The target was an H-type lectin domain-containing protein from an unclassified Epibacterium, possibly a single domain of it: MRTTRLRNPRTSIVQGDVEVFSEFDSGGTMWTGEGERERRLHLRFDEAFAAPPAIHLTASLMDMDHAAAYRAELVAEEISAEGFDVVFRTWSDSRVARVRAAWMAIGDMPFEDDWDVE

The starting antibody Fv, numbered sequentially along each of its heavy (H:) and light (L:) chains, was: VH: EVKLVESGGGLVKPGGSLKLSCAASGFTFSKYWMSWVRQSPEKRLEWVAEVNPKGNRKYYPDTVTGRFTISRDNAKNILYLEMSSLRSEDTAMYYCTRDLGISVLTGGFAYWGQGTLVTVSA VL: DILLTQSPASLSASVGETVTITCRASENKSYNYAWYQQKQGKSPQLLVYNADILAEGVPSRFSGSGSDTQFSLKINTLQPEDFGTYYCQHYYKNPWTFGGGTKLEIK

Predicted structure:
């Protein structure tokens, strides 16, 4: 995970990437199956945002069979101050070998001077 | 080489207290979530505490909430578990673990120490 | 809390066989699952994370898979060093919970 602190000390950009699944070698249903299929991973931030952040999510790797239609939905769900779900969906006859997602979270984090624990 | 070495286990009477330590080396300790996982005499595994890299977000299951406190010293690379109001069912091997450090995935336990035994007996 | 039921509780197999251990979750939509191997007298070791990704250094004869609430660990061509106890674990949302374990014994 990378955190970029902006000129406003409360606003942060937190970034990372995650392998959502890799099913070519295992013969998993993303690669071998059909119909509606979903893979979901819950991710947690190292430090909580003050409120649920804005999430931008994109595929950094999408490995699909050239012989079937390209059907992919990559979304963030269950967004909270502490984390979110990366969700990949496909349907019909699409065949997906593996997906890696790059994500970025933007929001306010508690600044250290705001955090009086004494 | 990632290395986790637990200490501080021993025999204690019900209602007693104990503080466990875990010395960490071979990685940048302050970048990782850390956990304690215990294994009962019946070989059941139970996660009992987790702390974020900074040390300010701490999580516990209901079985130990209010009795156990996890903490860390990032300057010394030591993870702690303070246990109070100990019961016979807390008897277990206590493992120090490093959570997964791949992206922001937490809760999976990539590396485990050798464990320290805590026995709670009258 | 998500409950994990492992089956079988114990399993005997010969070197060279292929075995499958199953973990069933009481509820789940996610792939936040891990498999651990524990040899007698040792601490657990991570084999698989995110249901189907092998941990570094784990032999390719191990594989994980999942569908809905059922997750499996497959061991192809069993070796003498593979016997021990295997645990599944979820890490979708707190609390993190483990399966009851599967003891793998060599015939």
């Amino acid at each position: 995970m990378r955190t970029t602190r902006l000129r406003n000390p409360r606003t942060s950009i937190v970034q990372g990437d995650v392998e959502v699944f890799s099913e070519f070698d295992s013969g998993g249903t993303m690669w071998t199956g059909e119909g509606e299929r979903e893979r979901r991973l819950h991710l947690r931030f190292d430090e909580a945002f003050a409120a649920p952040p804005a999430i931008h999510l994109t595929a950094s790797l999408m490995d699909m069979d050239h012989a079937a239609a390209y059907r992919a939905e990559l979304v963030a769900e269950e967004i909270s101050a502490e984390g979110f779900d990366v969700v990949f969906r496909t349907w019909s006859d699409s065949r997906v070998a593996r997906v890696r997602a790059a994500w970025m979270a933007i929001g306010d984090m508690p600044f250290e001077d705001d955090w009086d624990v004494e | 080489e990632v290395k986790l070495v637990e200490s501080g286990g021993g025999l204690v009477k019900p209602g007693g207290s104990l503080k466990l330590s875990c010395a960490a080396s071979g990685f940048t300790f302050s970048k990782y979530w850390m956990s304690w996982v215990r294994q009962s005499p019946e070989k059941r595994l139970e996660w009992v505490a987790e702390v974020n890299p900074k040390g300010n977000r701490k999580y516990y299951p209901d079985t130990v909430t209010g009795r156990f406190t996890i903490s860390r010293d990032n300057a010394k690379n030591i993870l702690y578990l303070e246990m109070s109001s100990l019961r016979s069912e807390d008897t277990a091997m206590y493992y120090c673990t490093r959570d997964l450090g791949i992206s922001v995935l937490t809760g999976g336990f990539a590396y485990w120490g050798q464990g320290t035994l805590v026995t709670v007996s009258a | 809390d998500i409950l994990l039921t492992q089956s079988p509780a114990s399993l005997s197999a010969s070197v060279g066989e292929t075995v499958t251990i199953t973990c069933r979750a009481s509820e789940n939509k996610s792939y936040n699952y891990a498999w651990y191997q524990q040899k007698q007298g040792k601490s657990p070791q991570l084999l698989v994370y995110n249901a189907d990704i092998l941990a570094e250094g784990v032999p390719s004869r191990f594989s994980g898979s999942g569908s809905d609430t059922q997750f499996s660990l497959k061991i192809n061509t069993l070796q003498p060093e593979d016997f021990g106890t295997y645990y599944c674990q979820h890490y979708y949302k707190n609390p993190w919970t483990f399966g009851g374990g599967t003891k793998l014994e060599i015939k």

Every structure and effect described here came from a prediction, and none was measured.

The first variant combined H:P53I, L:N32D and L:Y92R, and predicted affinity fell. In CDR-L1, L:N32 had rested against the target's L41 and hydrogen-bonded to the backbone of its H42, whereas aspartate made no lasting contact. In CDR-L3, arginine replaced a hydrogen bond to the target's D85 with a salt bridge, while H:I53 in CDR-H2 added a backbone bond to the target's D46. The pose shifted, and these gains may not have covered the losses around CDR-L1.

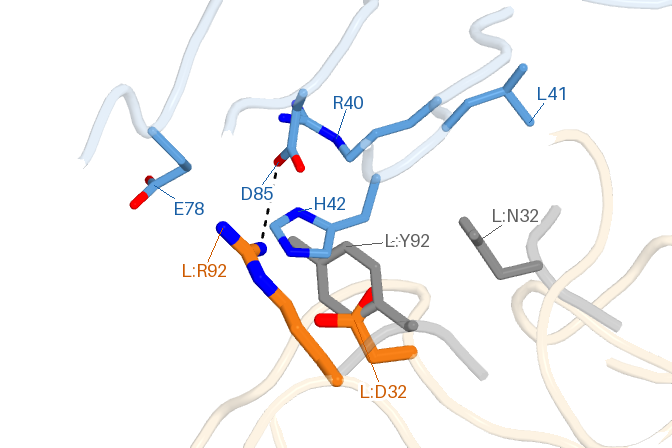
L:Y92R and L:N32D near the target's L41, H42 and D85, with old side chains in gray, new ones in orange and target residues in blue. These views use one predicted model apiece and draw its polar contacts as dashes; the description keeps to bonds found in a majority of the models.

With H:R57W, L:K29R and L:Y92D, predicted affinity fell sharply. The model could no longer place the antibody reliably. H:R57 in CDR-H2 had bonded to the backbone of the target's F45 and lain against its A48 and E82, a setting that could suit flexible arginine better than bulky tryptophan. L:Y92D also put an acid where tyrosine had bonded to the acidic D85. Either was a plausible cause, while L:K29 had only grazed the target.

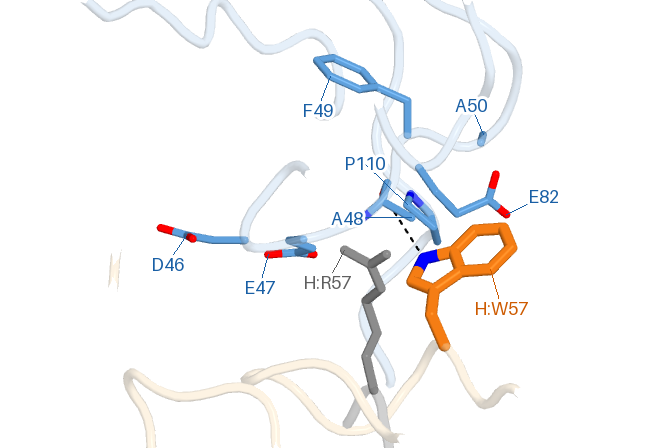
H:R57W beside the target's D46, E47, A48 and E82.

Next came H:L105G, L:Y31F and L:Y92H, which left predicted affinity about level. In CDR-H3, glycine gave up leucine's hydrophobic contact with the target's V18 and L43 but made a backbone bond to its R44. L:F31 lost tyrosine's bonds to the target's R39 and R40, while L:H92 kept a hydrogen bond to its D85. In the shifted pose, gains and losses apparently balanced.

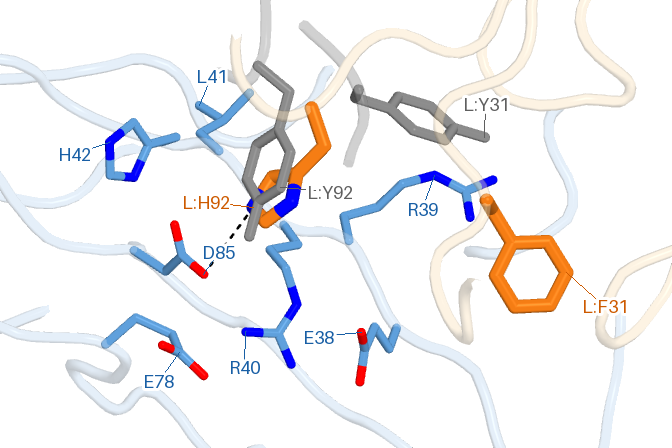
L:Y92H and L:Y31F near the target's R39, R40, H42 and D85.

Predicted affinity also held steady with L:S30F and L:Y31F, both in CDR-L1. L:F30 only brushed the target's R40, on which serine had rested. L:F31 still lay against the target's R39 and kept the backbone bond to R40, although it lacked the hydroxyl to bond with R39. That hydrogen bond therefore seemed dispensable.

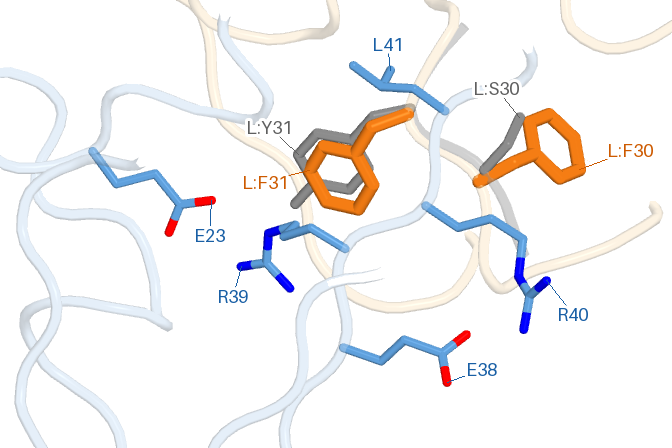
L:Y31F and L:S30F beside the target's E38, R39 and R40.

The combination of H:W33F, H:S103Y and H:V104I brought a steep fall in predicted affinity. No dependable binding mode remained. H:W33 in CDR-H1 had covered the target's R44 and D46 and hydrogen-bonded to D46, which phenylalanine's ring cannot do. The other mutations enlarged CDR-H3, where H:V104 had nestled against the target's L43, R44 and W103. A lost bond, crowding or both could have been responsible.

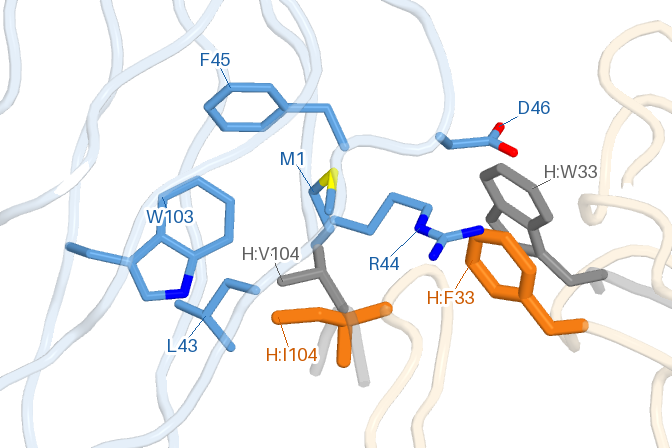
H:V104I and H:W33F around the target's L43, R44, D46 and W103.

H:K31H with H:S103G made little difference to predicted affinity. Position 31 in CDR-H1 only skimmed the target's D46, before and after. Glycine at 103 gave up serine's hydrogen bond to the backbone of the target's D17, and L:Y92 lost its hold on D85. New light-chain contacts, including a salt bridge from L:K29 to the target's E78, may have compensated.

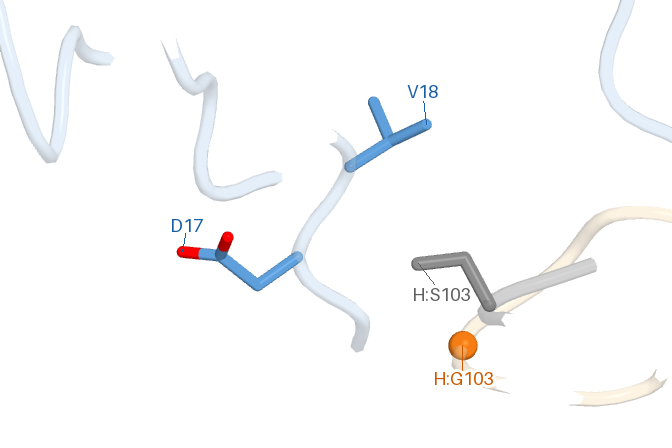
H:S103G next to the target's D17 and V18.

When H:E50W, H:R57K and L:K93H were tried together, predicted affinity dropped. H:E50 in CDR-H2 had formed a salt bridge with the target's R44, and tryptophan could lean on that arginine but not pair with its charge. H:K57 lost the bond to the target's F45 backbone, and L:H93 in CDR-L3 lost contact with its H42. Each mutation gave something up, so none could be singled out.

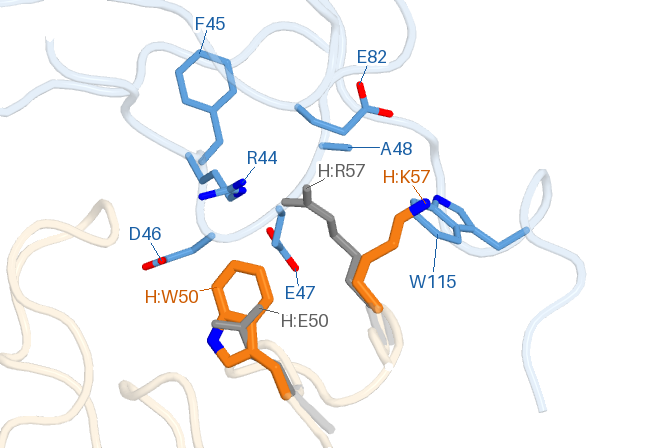
H:R57K and H:E50W near the target's R44, F45, A48 and E82.

The pair H:Y59L and H:S103V lowered predicted affinity. Position 59 in CDR-H2 stayed at the fringe of the target's R44, and H:V103 lost the bond to its D17. Since the glycine variant had lost that bond without harm, valine's branched shape or the loss of tyrosine may have mattered more. The contacts did not settle which.

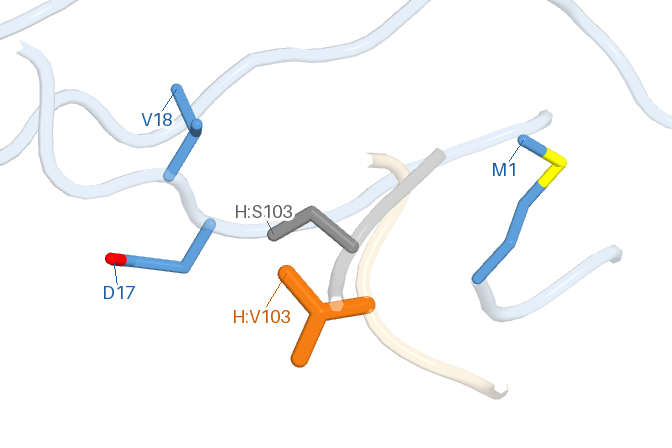
H:S103V beside the target's M1, D17 and V18.

With H:T106P in CDR-H3 and L:Y31N in CDR-L1, predicted affinity rose. Proline gave up threonine's hydrogen bond to the target's R44, and asparagine kept contact with its R39 but lost tyrosine's hydrogen bonds. The benefit probably came from the accompanying shift in pose: H:D99 formed a salt bridge with R44, H:I102 met the target's L43, and L:D52 bonded to its S26. Both mutations were carried forward, and this variant became the current lead.

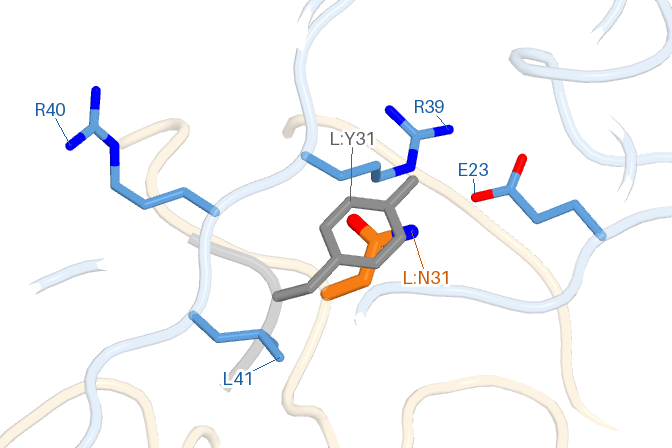
L:Y31N beside the target's R39, R40 and L41.

Adding H:P53Q and H:V104G to the current lead made predicted affinity fall. Glutamine kept proline's contact with the target's D46 and added a backbone bond to it. H:V104 had no stable contact in this pose, and neither did glycine. The contacts did not explain the decline, although both mutations could have made their loops more flexible.

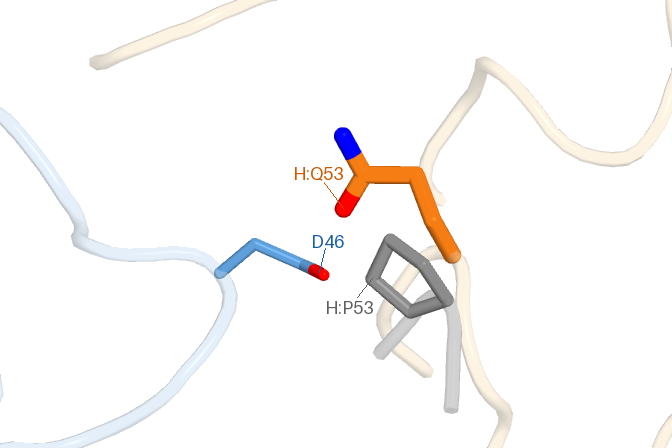
H:P53Q next to the target's D46.

Predicted affinity plunged with H:N52F and H:Y59R, both in CDR-H2. H:N52 had hydrogen-bonded to the backbone of the target's D46, whereas phenylalanine lay against its E82. H:R59 and H:R57 gained salt bridges to E82, but in the shifted pose H:W33 lost D46 and H:R57 lost the F45 backbone. Extra charge pairing was apparently a poor exchange for the grip on this target loop.

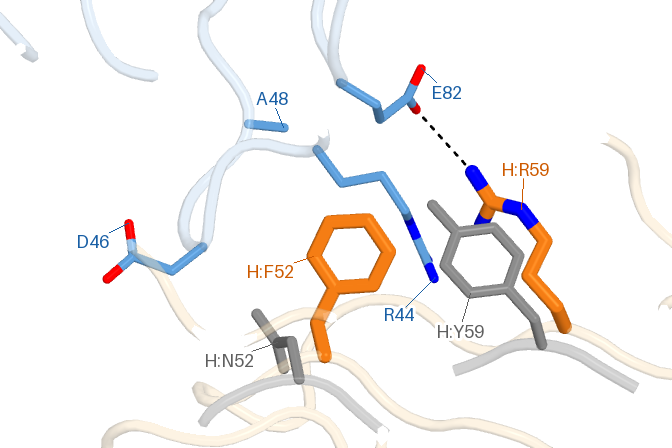
H:N52F and H:Y59R among the target's R44, D46, A48 and E82.

In CDR-L2, L:D52T and L:I53F left predicted affinity essentially unchanged. Threonine lost aspartate's bond to the target's S26, while the broad phenylalanine ring spread over its E19, F21 and S22. The pose moved, bringing H:V104 back against the target's L43 and W103 but breaking the salt bridge from H:D99 to R44. It looked like an even trade, and neither mutation was kept.

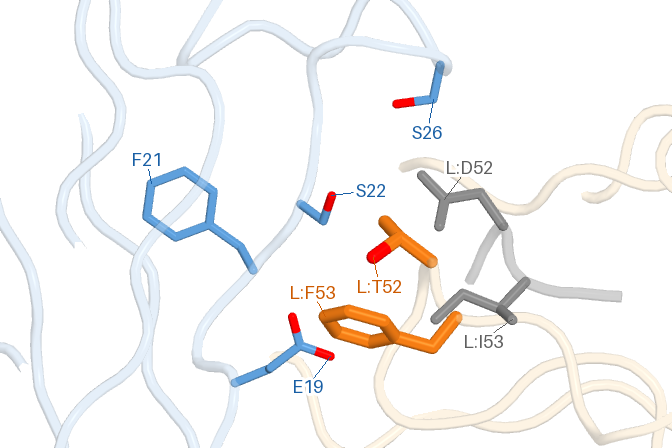
L:D52T and L:I53F near the target's E19, F21, S22 and S26.

A variant carrying L:D52L and L:Y92W saw predicted affinity fall. Leucine exchanged the S26 bond for contact with the target's F21 and E23. Tryptophan still touched the target's H42 but lost tyrosine's contact with R40 and its bond to D85. The H:D99 salt bridge also broke as the pose shifted, so the added hydrophobic surface seemed not to repay the polar losses.

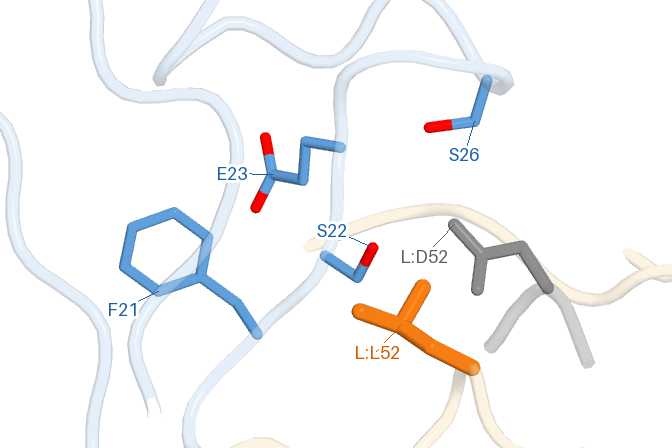
L:D52L beside the target's F21, S22, E23 and S26.

Together, H:Y32F, H:P53Q and L:N94D caused a large fall in predicted affinity. Position 32 in CDR-H1 had no stable contact either way, H:Q53 stayed against the target's D46, and L:D94 in CDR-L3 only just reached its R44. The damage may have been indirect, since H:D99 lost its salt bridge to R44 and L:D52 let go of S26. Those losses hardly explained the size of the fall.

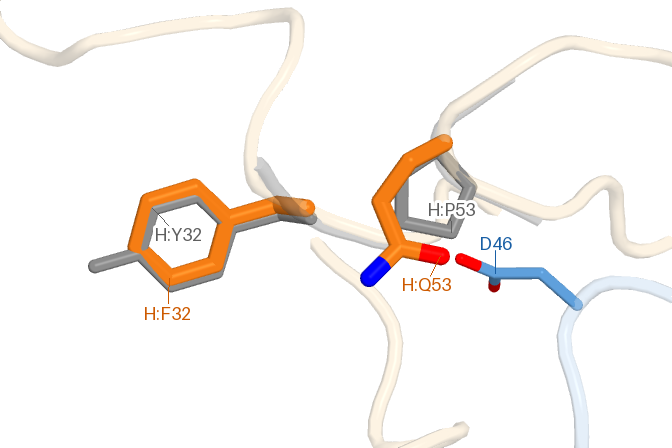
H:P53Q and H:Y32F near the target's D46, with the old binder laid onto the new pose.

H:P53Q and H:V104G were then combined with L:P95L in CDR-L3, and predicted affinity rose. The pose shifted, with H:Q53 hydrogen-bonding to the target's D46 and H:G104 pairing backbone to backbone with its R44. H:L105 settled against the target's V18 and L41, and H:P106 against R44. The heavy-chain pair alone had lowered predicted affinity, so L:P95L made the difference in this background. Having no stable target contact itself, it presumably acted through loop shape or the seating of the chains. All three mutations entered the current lead.

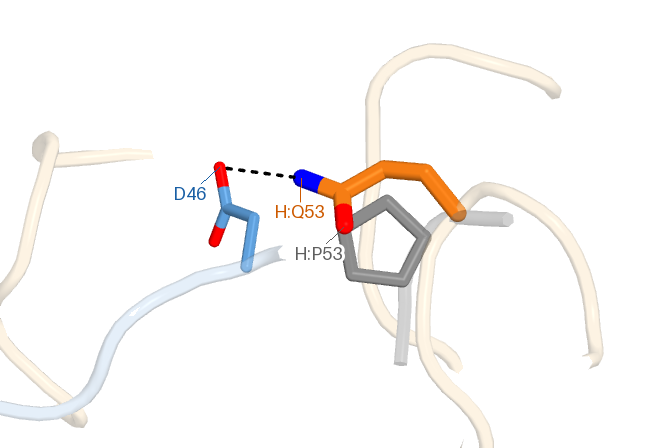
H:P53Q beside the target's D46.

Predicted affinity scarcely moved with H:R57N and H:G104W. Asparagine bonded to the backbone of the target's A48 in place of arginine's bonds to F45 and D46. Tryptophan kept the backbone pairing with R44 and reached the target's V14, F45, D46 and W103, although H:L105 lost V18. There was evidently room for a large ring at 104 in this pose, but the pair brought no net gain and was not kept.

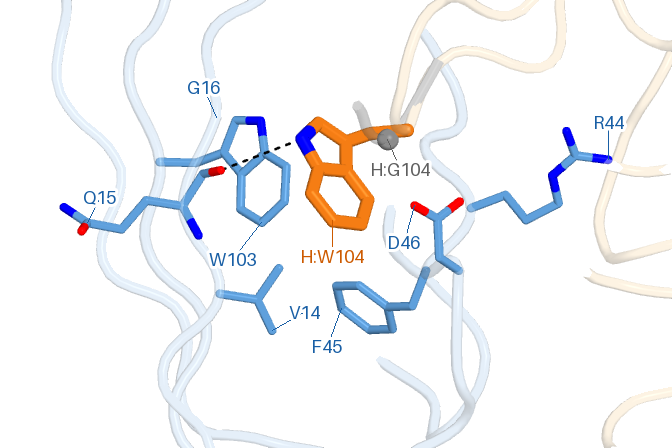
H:G104W among the target's V14, R44, F45, D46 and W103.

With L:D52E and L:N94L, predicted affinity declined. Like aspartate, glutamate bonded to the backbone of the target's S22 and sat near the like charge of its E19. Position 94 remained marginal, grazing the target's R44 instead of E82. The cost may have arisen elsewhere, as H:R57 lost its bond to D46, H:L105 left L41, and L:K93 left the target's H42.

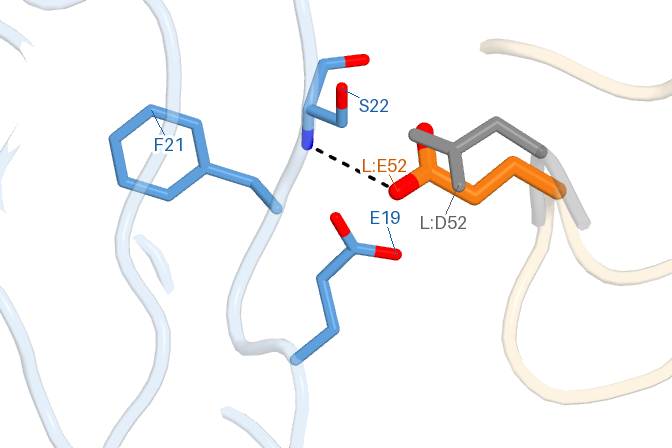
L:D52E near the target's E19, F21 and S22.

The best design overall carried H:P53Q, H:V104G, H:T106P, L:Y31N and L:P95L. Its interface was confidently modelled, and its predicted affinity was far above that of the starting antibody. Its sequence was: VH: EVKLVESGGGLVKPGGSLKLSCAASGFTFSKYWMSWVRQSPEKRLEWVAEVNQKGNRKYYPDTVTGRFTISRDNAKNILYLEMSSLRSEDTAMYYCTRDLGISGLPGGFAYWGQGTLVTVSA VL: DILLTQSPASLSASVGETVTITCRASENKSNNYAWYQQKQGKSPQLLVYNADILAEGVPSRFSGSGSDTQFSLKINTLQPEDFGTYYCQHYYKNLWTFGGGTKLEIK

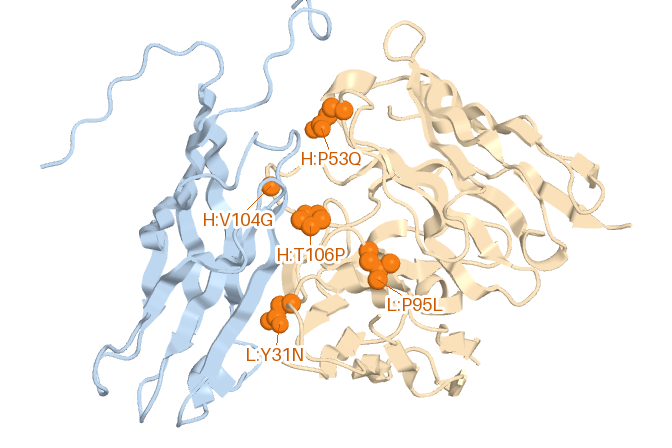
The whole final complex, with the target in pale blue, the binder in pale orange and side chains that differ from the start as orange spheres.

Taken together, the predictions favored a binder that held the target's strand from R39 to R44 and the loop just after it. The target's R44 was best served by acids at H:50 and H:99 and a backbone partner at H:104, where either glycine or tryptophan fitted. The loop around D46 called for hydrogen-bonding side chains, supplied by H:W33, H:N52, H:Q53 and H:R57, with H:K54 countering the charge of the target's E47.

Further along, the favored arrangement put hydrophobic H:L105 against the target's V18 and L41, neutral L:N32 on the backbone of its H42, and a hydrogen-bonding ring such as L:Y92 between H42 and D85. Proline at H:106 and asparagine at L:31 helped as a pair, and leucine at L:95 helped alongside H:Q53 and H:G104, all apparently by changing how the antibody sat.

The predictions argued against phenylalanine at H:33 or H:52, tryptophan at H:50 or H:57, residues larger than serine at H:103, and charge or extra bulk at L:92, although each was tried only alongside other mutations. Above all, they discouraged trading the hydrogen bonds around the target's D46 for salt bridges at the edge of the site.